User: What chemical problem does this site on the DUF448 domain-containing protein from the Terrabacteria group pose for a nanobody?

Model: It spans a helix, a strand edge and loops where acids and lysines crowd around a few nonpolar side chains. A binder has to bury surface without stranding those charges. All structures and outcomes here are model predictions, with no experimental check.

User: Here is the target: MDEQKIIRKCTACSKELSRDKLIKITVNNQKEVEIMPDSKFFGRSAYICKDIDCIEKAFKKGRIFKILKIKQDETLKEKIRAVLEN

And the starting nanobody: QVQLVESVGGLVQPGDSLRLSCAASGPGFRAADLAWFRQVPGKEREFVSHINVLGNTLYADSVEGRFTISRDSAKRTVYLQMNTLAPEDTAAYYCAATVRIPPSPTDPGSYHSWGQGTLVTVSS

The predicted pose of the binder on its target:
Amino acid sequence: MDEQKIIRKCTACSKELSRDKLIKITVNNQKEVEIMPDSKFFGRSAYICKDIDCIEKAFKKGRIFKILKIKQDETLKEKIRAVLEN
Amino acid sequence: QVQLVESVGGLVQPGDSLRLSCAASGPGFRAADLAWFRQVPGKEREFVSHINVLGNTLYADSVEGRFTISRDSAKRTVYLQMNTLAPEDTAAYYCAATVRIPPSPTDPGSYHSWGQGTLVTVSS
């Protein structure tokens, strides 16, 4: 069914994929961030391919922080990379 | 979801050293920031130390210079090396983990996983 298939664009490479094939990063109104959040964590989201090159590209010149409108955080990239190892 | 189990603590004399370890199982260890807290009966849990995923550390003033937190990703373990122990260090010690971004390292409410605690007694 068309409405059940949600397509999102990777922040890094602009490829369009089904949402379930991307790493989702969401920031809520308290400026807390979750990676691969459950459905009850609401806010501004960005999506990245499950690929180390796209993760690296998303962090160049602070791109991911600008898109999510959050402050720089030195741990965010490593925590996102951990999704690839699970 | 990470599950945490502390090593056996101990009874030591003032000036002694003791190393605690906390073994992690389940998913999420690599993404977790890790901490030690301690609690004396009748008091709130007290922050001891924190180490983030990059290895950067933070210590409570009362332990800085005496205690060292470290982590070993291959062994999925966090350690607390406690040197120059004094009677005021007597407490139940708890390891804890959070995946929250940004972390609130000194706030026990920001940690989602906790060990069951281990007793360290420093006698006079």
């Amino acid at each position: 069914m068309d409405e059940q298939k949600i397509i999102r664009k990777c922040t890094a490479c602009s490829k369009e994929l089904s949402r379930d094939k991307l790493i989702k990063i969401t920031v809520n109104n308290q400026k807390e961030v979750e990676i691969m959040p459950d459905s009850k964590f609401f806010g501004r989201s960005a999506y990245i391919c499950k690929d180390i090159d796209c993760i690296e590209k998303a962090f160049k010149k602070g791109r991911i922080f600008k898109i999510l409108k959050i402050k720089q955080d030195e741990t965010l990239k490593e925590k996102i990379r951990a999704v690839l190892e699970n | 979801q990470v599950q945490l189990v502390e090593s056996v603590g101990g009874l030591v004399q003032p000036g002694d050293s003791l190393r605690l370890s906390c073994a992690a199982s389940g998913p999420g260890f690599r993404a977790a920031d890790l901490a030690w807290f301690r609690q004396v009966p009748g008091k709130e849990r007290e922050f001891v130390s924190h180490i983030n995923v990059l290895g950067n550390t933070l210590y409570a003033d009362s332990v800085e210079g005496r205690f060292t937190i470290s982590r070993d990703s291959a062994k999925r373990t966090v350690y607390l090396q406690m040197n120059t122990l004094a009677p005021e260090d007597t407490a139940a010690y708890y390891c804890a983990a959070t995946v929250r971004i940004p972390p609130s390292p000194t706030d026990p409410g920001s940690y989602h996983s906790w060990g069951q605690g281990t007793l360290v007694t420093v006698s006079s």

Numbering runs sequentially along each chain, with no antibody scheme. How does the binder sit?

Model: In CDR1, R30 forms salt bridges with target E78 and E85, and D33 with target K79. In CDR2, N52, V53 and L54 lie against the target helix around T75, while N56 hydrogen-bonds to target E74. In CDR3, I101 makes a backbone hydrogen bond with target V33. This design is the first running best, and each mutant is built on and compared with the running best.

User: What happens with V53I, N56R and P102Y?

Model: Predicted affinity falls sharply. Originally V53 rests on target T75, E78 and K79, N56 bonds to E74, and P102 grazes K31 and E32. The mutant has no reliable pose, so its contacts cannot single out a cause.

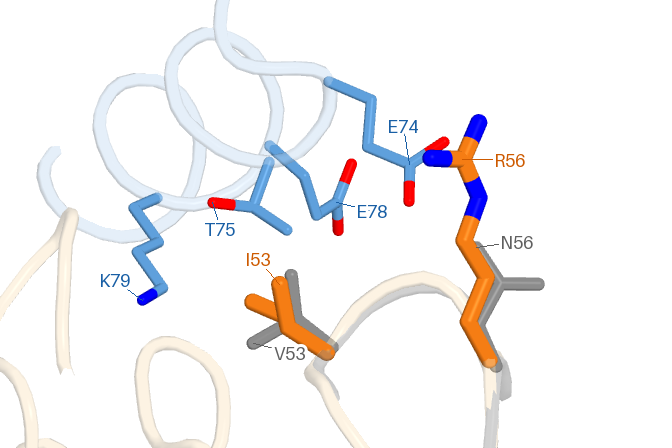
V53I and N56R overlaid on the earlier pose near target E74, T75, E78 and K79, with old side chains gray, new ones orange and target residues blue. The close-ups each come from a single predicted structure, whose polar contacts are dashed; only those that persist from model to model count as bonds in the text.

User: And D33Q, L54S and R100W?

Model: They are strongly disfavored by the calculation, which finds no convincing placement. Glutamine removes the charge paired with target K79, serine offers less surface to E74, T75 and E78, and tryptophan replaces a CDR3 arginine that only brushes the target. Any of these could contribute.

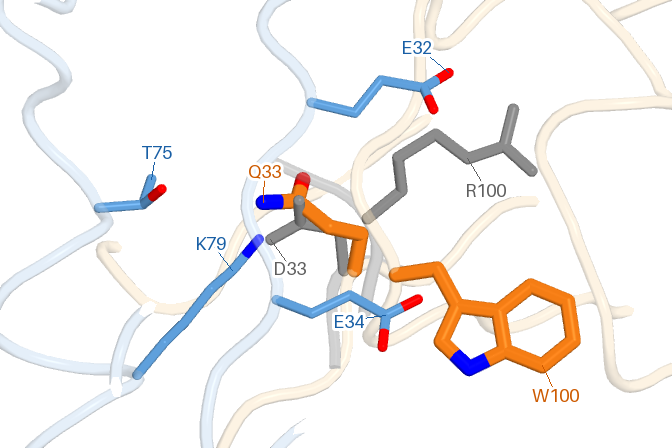
R100W and D33Q laid onto the earlier pose, with target E32, E34, T75 and K79.

User: How about N52P with P103I?

Model: This mutant is predicted to bind worse. Position 52 loses its contact with target T75, and 103 makes no steady contact before or after. Binder A31, V99 and R100 gain contacts around the target strand, but R30 loses both salt bridges, suggesting an unhelpful shift in pose.

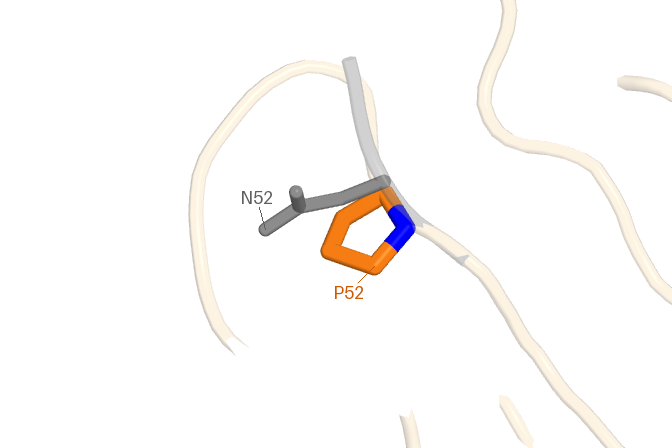
N52P with the old binder laid onto the new pose, and no target residue near enough to draw.

User: V53N and P102N?

Model: Predicted affinity is much lower, and the pose becomes uncertain. Valine covers nonpolar parts of target T75, E78 and K79, where an amide may be costly to bury. Losing the CDR3 proline could also matter.

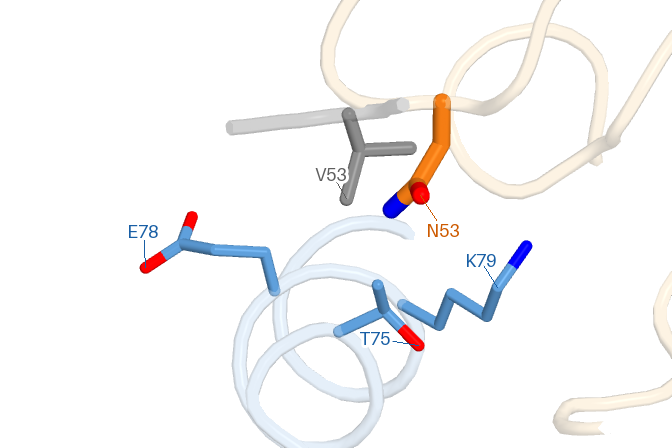
V53N beside target T75, E78 and K79.

User: What about N52L, L54R and P102A?

Model: The combination is expected to hurt badly. It replaces two CDR2 residues touching target T75, one with a long, charged chain, and probably loosens CDR3. With no dependable pose, those remain possible explanations only.

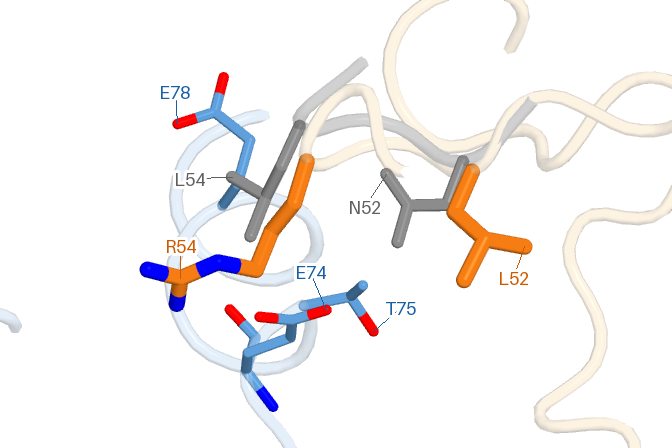
L54R and N52L superposed on the earlier pose, with target E74, T75 and E78.

User: Next, R30T, D33K, V53D and L54D?

Model: The calculation strongly disfavors them and cannot settle on a pose. R30T removes the partner of target E78 and E85. In the old arrangement, the new lysine would face target K79 and the aspartates would approach E74 and E78, so repulsion is plausible.

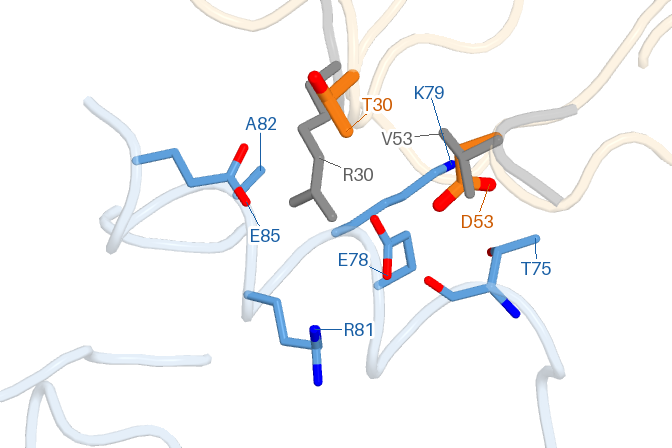
R30T and V53D on the earlier pose, alongside target T75, E78, K79, R81, A82 and E85.

User: And D33N, L54T and R100K?

Model: Predicted affinity drops steeply, with no trustworthy pose. Lysine keeps the charge at 100, but asparagine cannot form the salt bridge to target K79, and threonine has less nonpolar surface for the helix than leucine. Their effects cannot be separated.

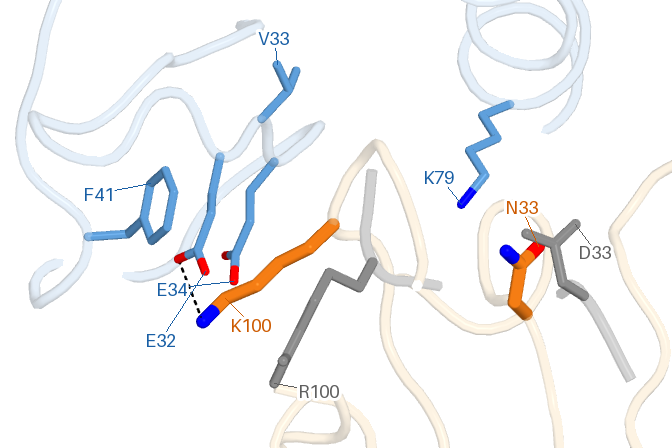
R100K and D33N with target E32, V33, E34, F41 and K79.

User: What do V53I and D107R do?

Model: Predicted affinity rises, and this becomes the running best. I53 covers target T75, E78 and K79 as valine does, with one more carbon. Position 107 in CDR3 has no steady contact either way, though its charge reversal may suit the acidic site. Binder A31 gains a backbone hydrogen bond to K79 and R100 settles against E32 and F41, while R30 loses its bridge to E78.

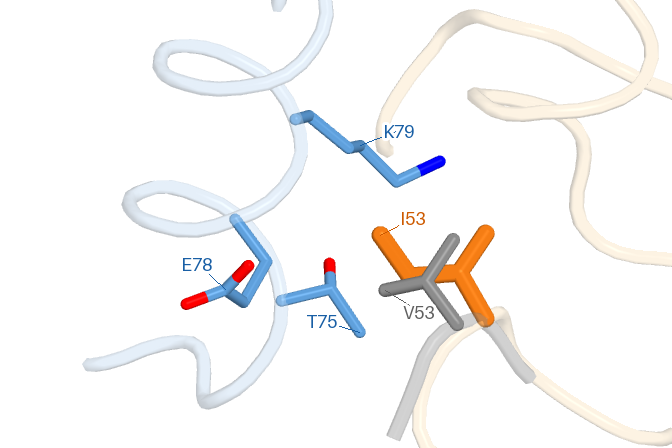
V53I against target T75, E78 and K79.

User: Then A31L, A32L and H112Q?

Model: These are favored by the calculation and carried forward. In CDR1, position 31 trades its backbone bond to target K79 for contact with A82, a small nonpolar surface that plausibly suits leucine. L32 makes no steady contact, Q112 in CDR3 skims target E34, and R30 regains its bridge to E78. No single mutation can take the credit.

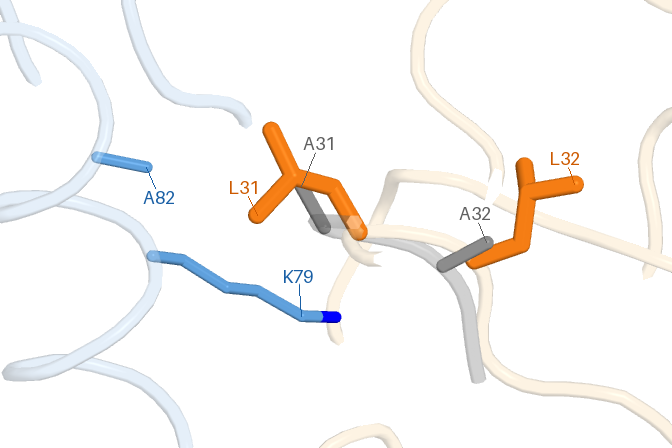
A31L and A32L near target K79 and A82.

User: How do I53V, N56T and P103Y fare?

Model: The mutant is predicted to bind worse. Valine keeps target T75 and K79 but no longer reaches E78. T56 retains the hydrogen bond to E74 without asparagine's packing, and Y103 touches K31 as proline does. Thinner coverage of the helix may outweigh the contacts that binder L31 and I101 gain.

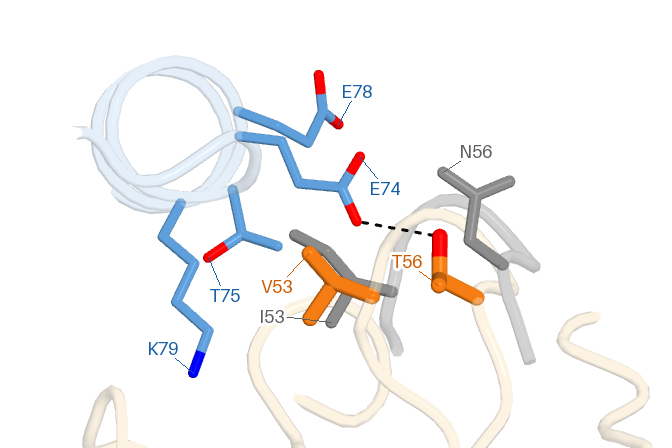
I53V and N56T with target E74, T75, E78 and K79.

User: What about N56G, I101V, P102I and P103F?

Model: Predicted affinity is higher, giving a new running best. Where proline touches only target K31, F103 also meets I70, K71 and D73, probably using its ring to cover their nonpolar portions. V101 keeps the backbone bond to target V33 and packs against it, giving up K79. I102 hardly touches the target, and G56 loses the hydrogen bond to E74, which therefore seems dispensable here.

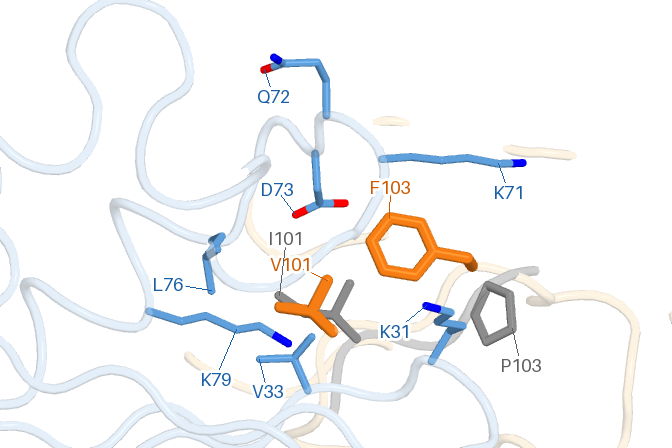
I101V and P103F among target K31, V33, K71, Q72, D73, L76 and K79.

User: F103M with Q112K?

Model: Predicted affinity is far lower. Methionine keeps target K31, I70 and K71 but misses D73, while position 112 still only grazes E34. A flexible chain may fit less well than a flat ring, though so small a contact change hardly explains the size of the drop.

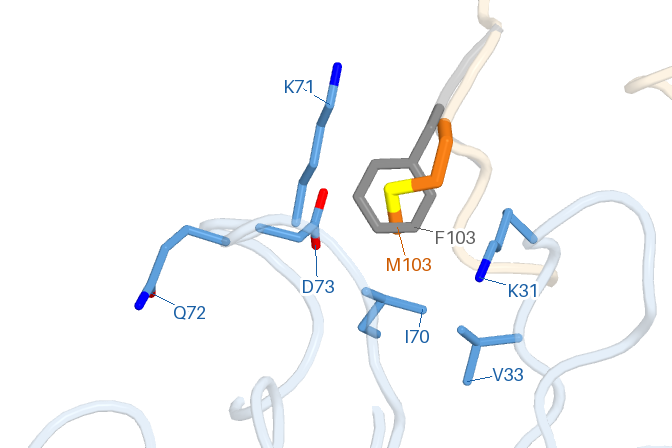
F103M with target K31, V33, I70, K71, Q72 and D73.

User: And R30P, G56S and F103R?

Model: They are expected to hurt. Proline gives up the salt bridges to target E78 and E85, and R103 replaces the ring's packing with a positive charge near target K71. S56, like glycine, scarcely reaches E74. Binder L31 gains contacts with K79 and V83, apparently too little to compensate.

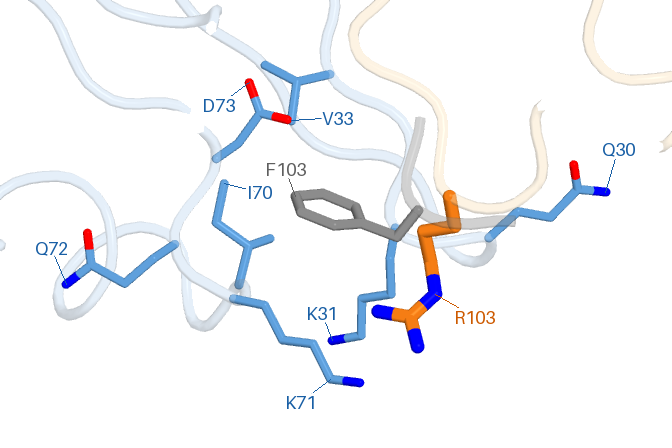
F103R near target Q30, K31, V33, I70, K71, Q72 and D73.

User: What of L31R, D33N, V99I and G109K?

Model: This mutant is predicted to bind much worse. N33 reduces the salt bridge with target K79 to a hydrogen bond, and R30 loses E78. R31 keeps A82 and adds a backbone bond to K79, while 99 and 109 in CDR3 keep their contacts. Weaker charge pairing is a likely contributor.

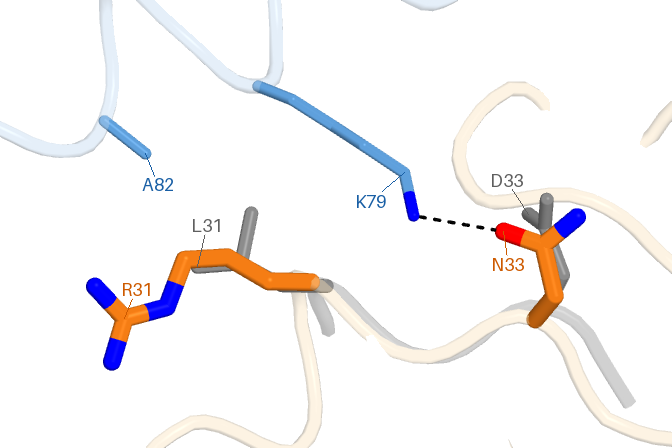
L31R and D33N beside target K79 and A82.

User: V101I and F103Y?

Model: The pair is heavily disfavored by the calculation. I101 keeps its backbone bond and adds target T75 and K79, but Y103 loses I70 and D73. Extra bulk at 101 may displace the ring, or the hydroxyl may fit poorly.

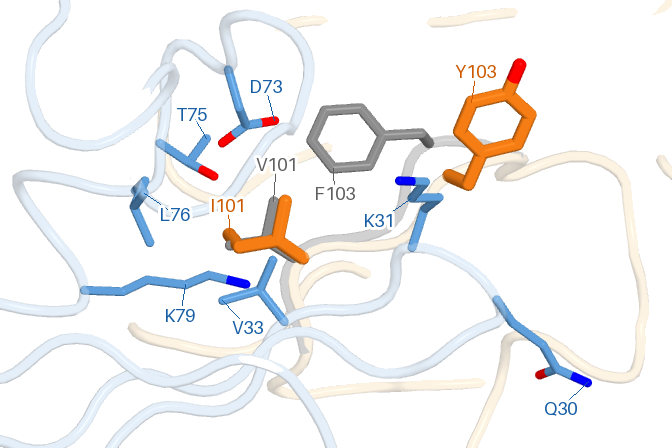
V101I and F103Y with target Q30, K31, V33, D73, T75, L76 and K79.

User: How about L31G, D33P and I53L?

Model: Predicted affinity falls a long way, and no clear pose emerges. Glycine removes the side chain on target A82, proline removes the acid facing K79, and leucine changes the branching against T75, E78 and K79. Both CDR1 mutations could also disturb the loop's shape.

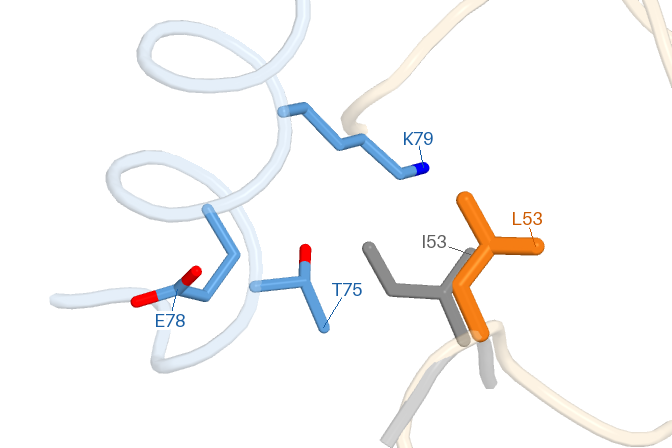
I53L next to target T75, E78 and K79.

User: And I53N, R100L and S110G?

Model: They are expected to hurt considerably. In the running best, R100 forms salt bridges with target E32 and E34 and a backbone bond to K79. Leucine keeps the packing, including on F41, but loses those bonds, and V99 loses its own bond to K79. N53 no longer reaches E78, while 110 in CDR3 stays peripheral. Leaving the strand's acids unpaired probably contributes.

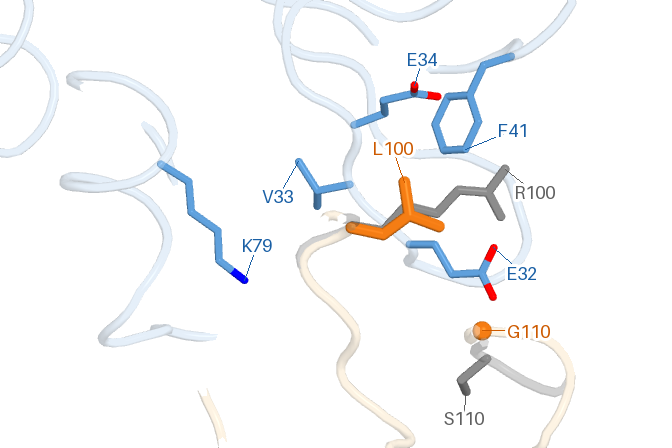
R100L and S110G with target E32, V33, E34, F41 and K79.

User: L31D, V101K and Q112R?

Model: Predicted affinity is much lower, and the model cannot place the binder with confidence. Charges replace the nonpolar side chains on target A82 and on V33 and L76, where shedding water would probably be costly. Position 112 starts with only a glancing contact to E34.

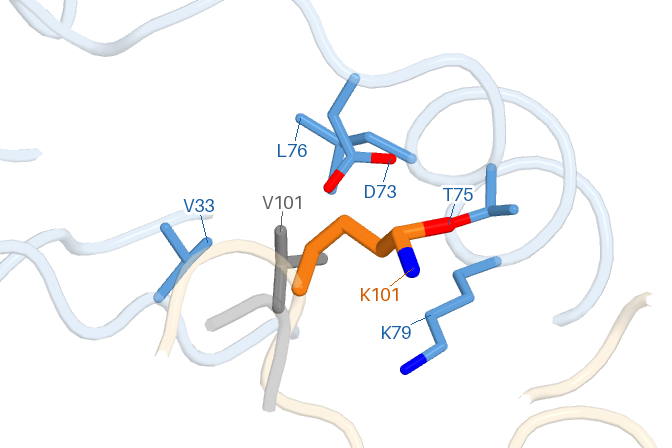
V101K among target V33, D73, T75, L76 and K79.

User: What about F103Y with S110Y?

Model: The mutant is predicted to bind far worse. Yet Y103 keeps all of phenylalanine's partners and adds a hydrogen bond to the backbone of target K71, and Y110 goes from grazing E32 to resting on Q30 and E32. The contacts do not explain this result.

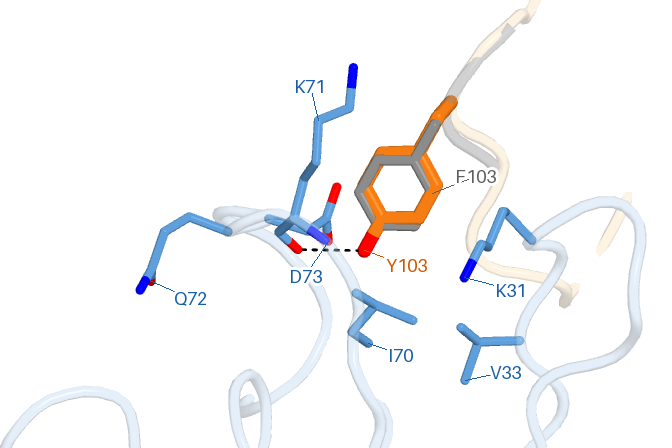
F103Y with target K31, V33, I70, K71, Q72 and D73.

User: Which design comes out best overall?

Model: The one combining A31L, A32L, V53I, N56G, I101V, P102I, P103F, D107R and H112Q. Its predicted affinity is far higher than the start's, and its modelled interface is confident.

Its sequence is: QVQLVESVGGLVQPGDSLRLSCAASGPGFRLLDLAWFRQVPGKEREFVSHINILGGTLYADSVEGRFTISRDSAKRTVYLQMNTLAPEDTAAYYCAATVRVIFSPTRPGSYQSWGQGTLVTVSS

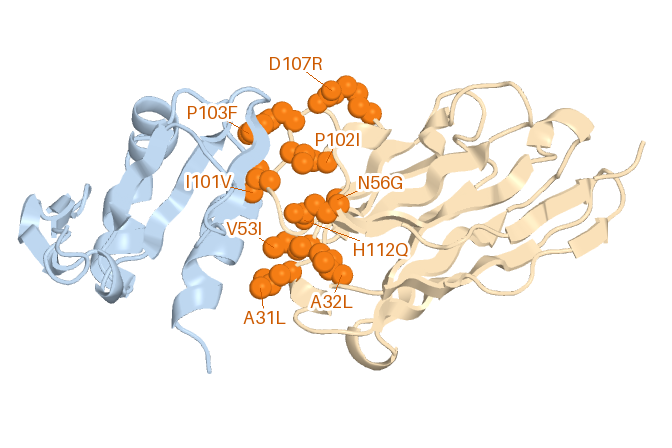
The whole final complex, with the target pale blue, the binder pale orange and side chains that differ from the start as orange spheres.

User: So what does this target want from a binder?

Model: The predictions favor complementary charges around nonpolar contacts, although every mutant combines mutations, so each preference is an inference. The favored charge pairs are binder R30 with target E78 and E85, D33 with K79, and R100 with E32 and E34.

Along the target helix, they favor aliphatic side chains: L31 on A82, I53 across T75, E78 and K79, and L54 on E74 and T75, with N52 hydrogen-bonding to E74. In CDR3, they favor a compact valine at 101, against target L76 and backbone-bonded to V33, and phenylalanine at 103 across K31, I70, K71 and D73.

They disfavor mutants that remove those charge pairs or put polar or charged side chains at 31, 53, 54 or 101. Once phenylalanine occupies 103, mutants carrying methionine, arginine or even tyrosine there are all predicted to bind worse, including one that gains contacts.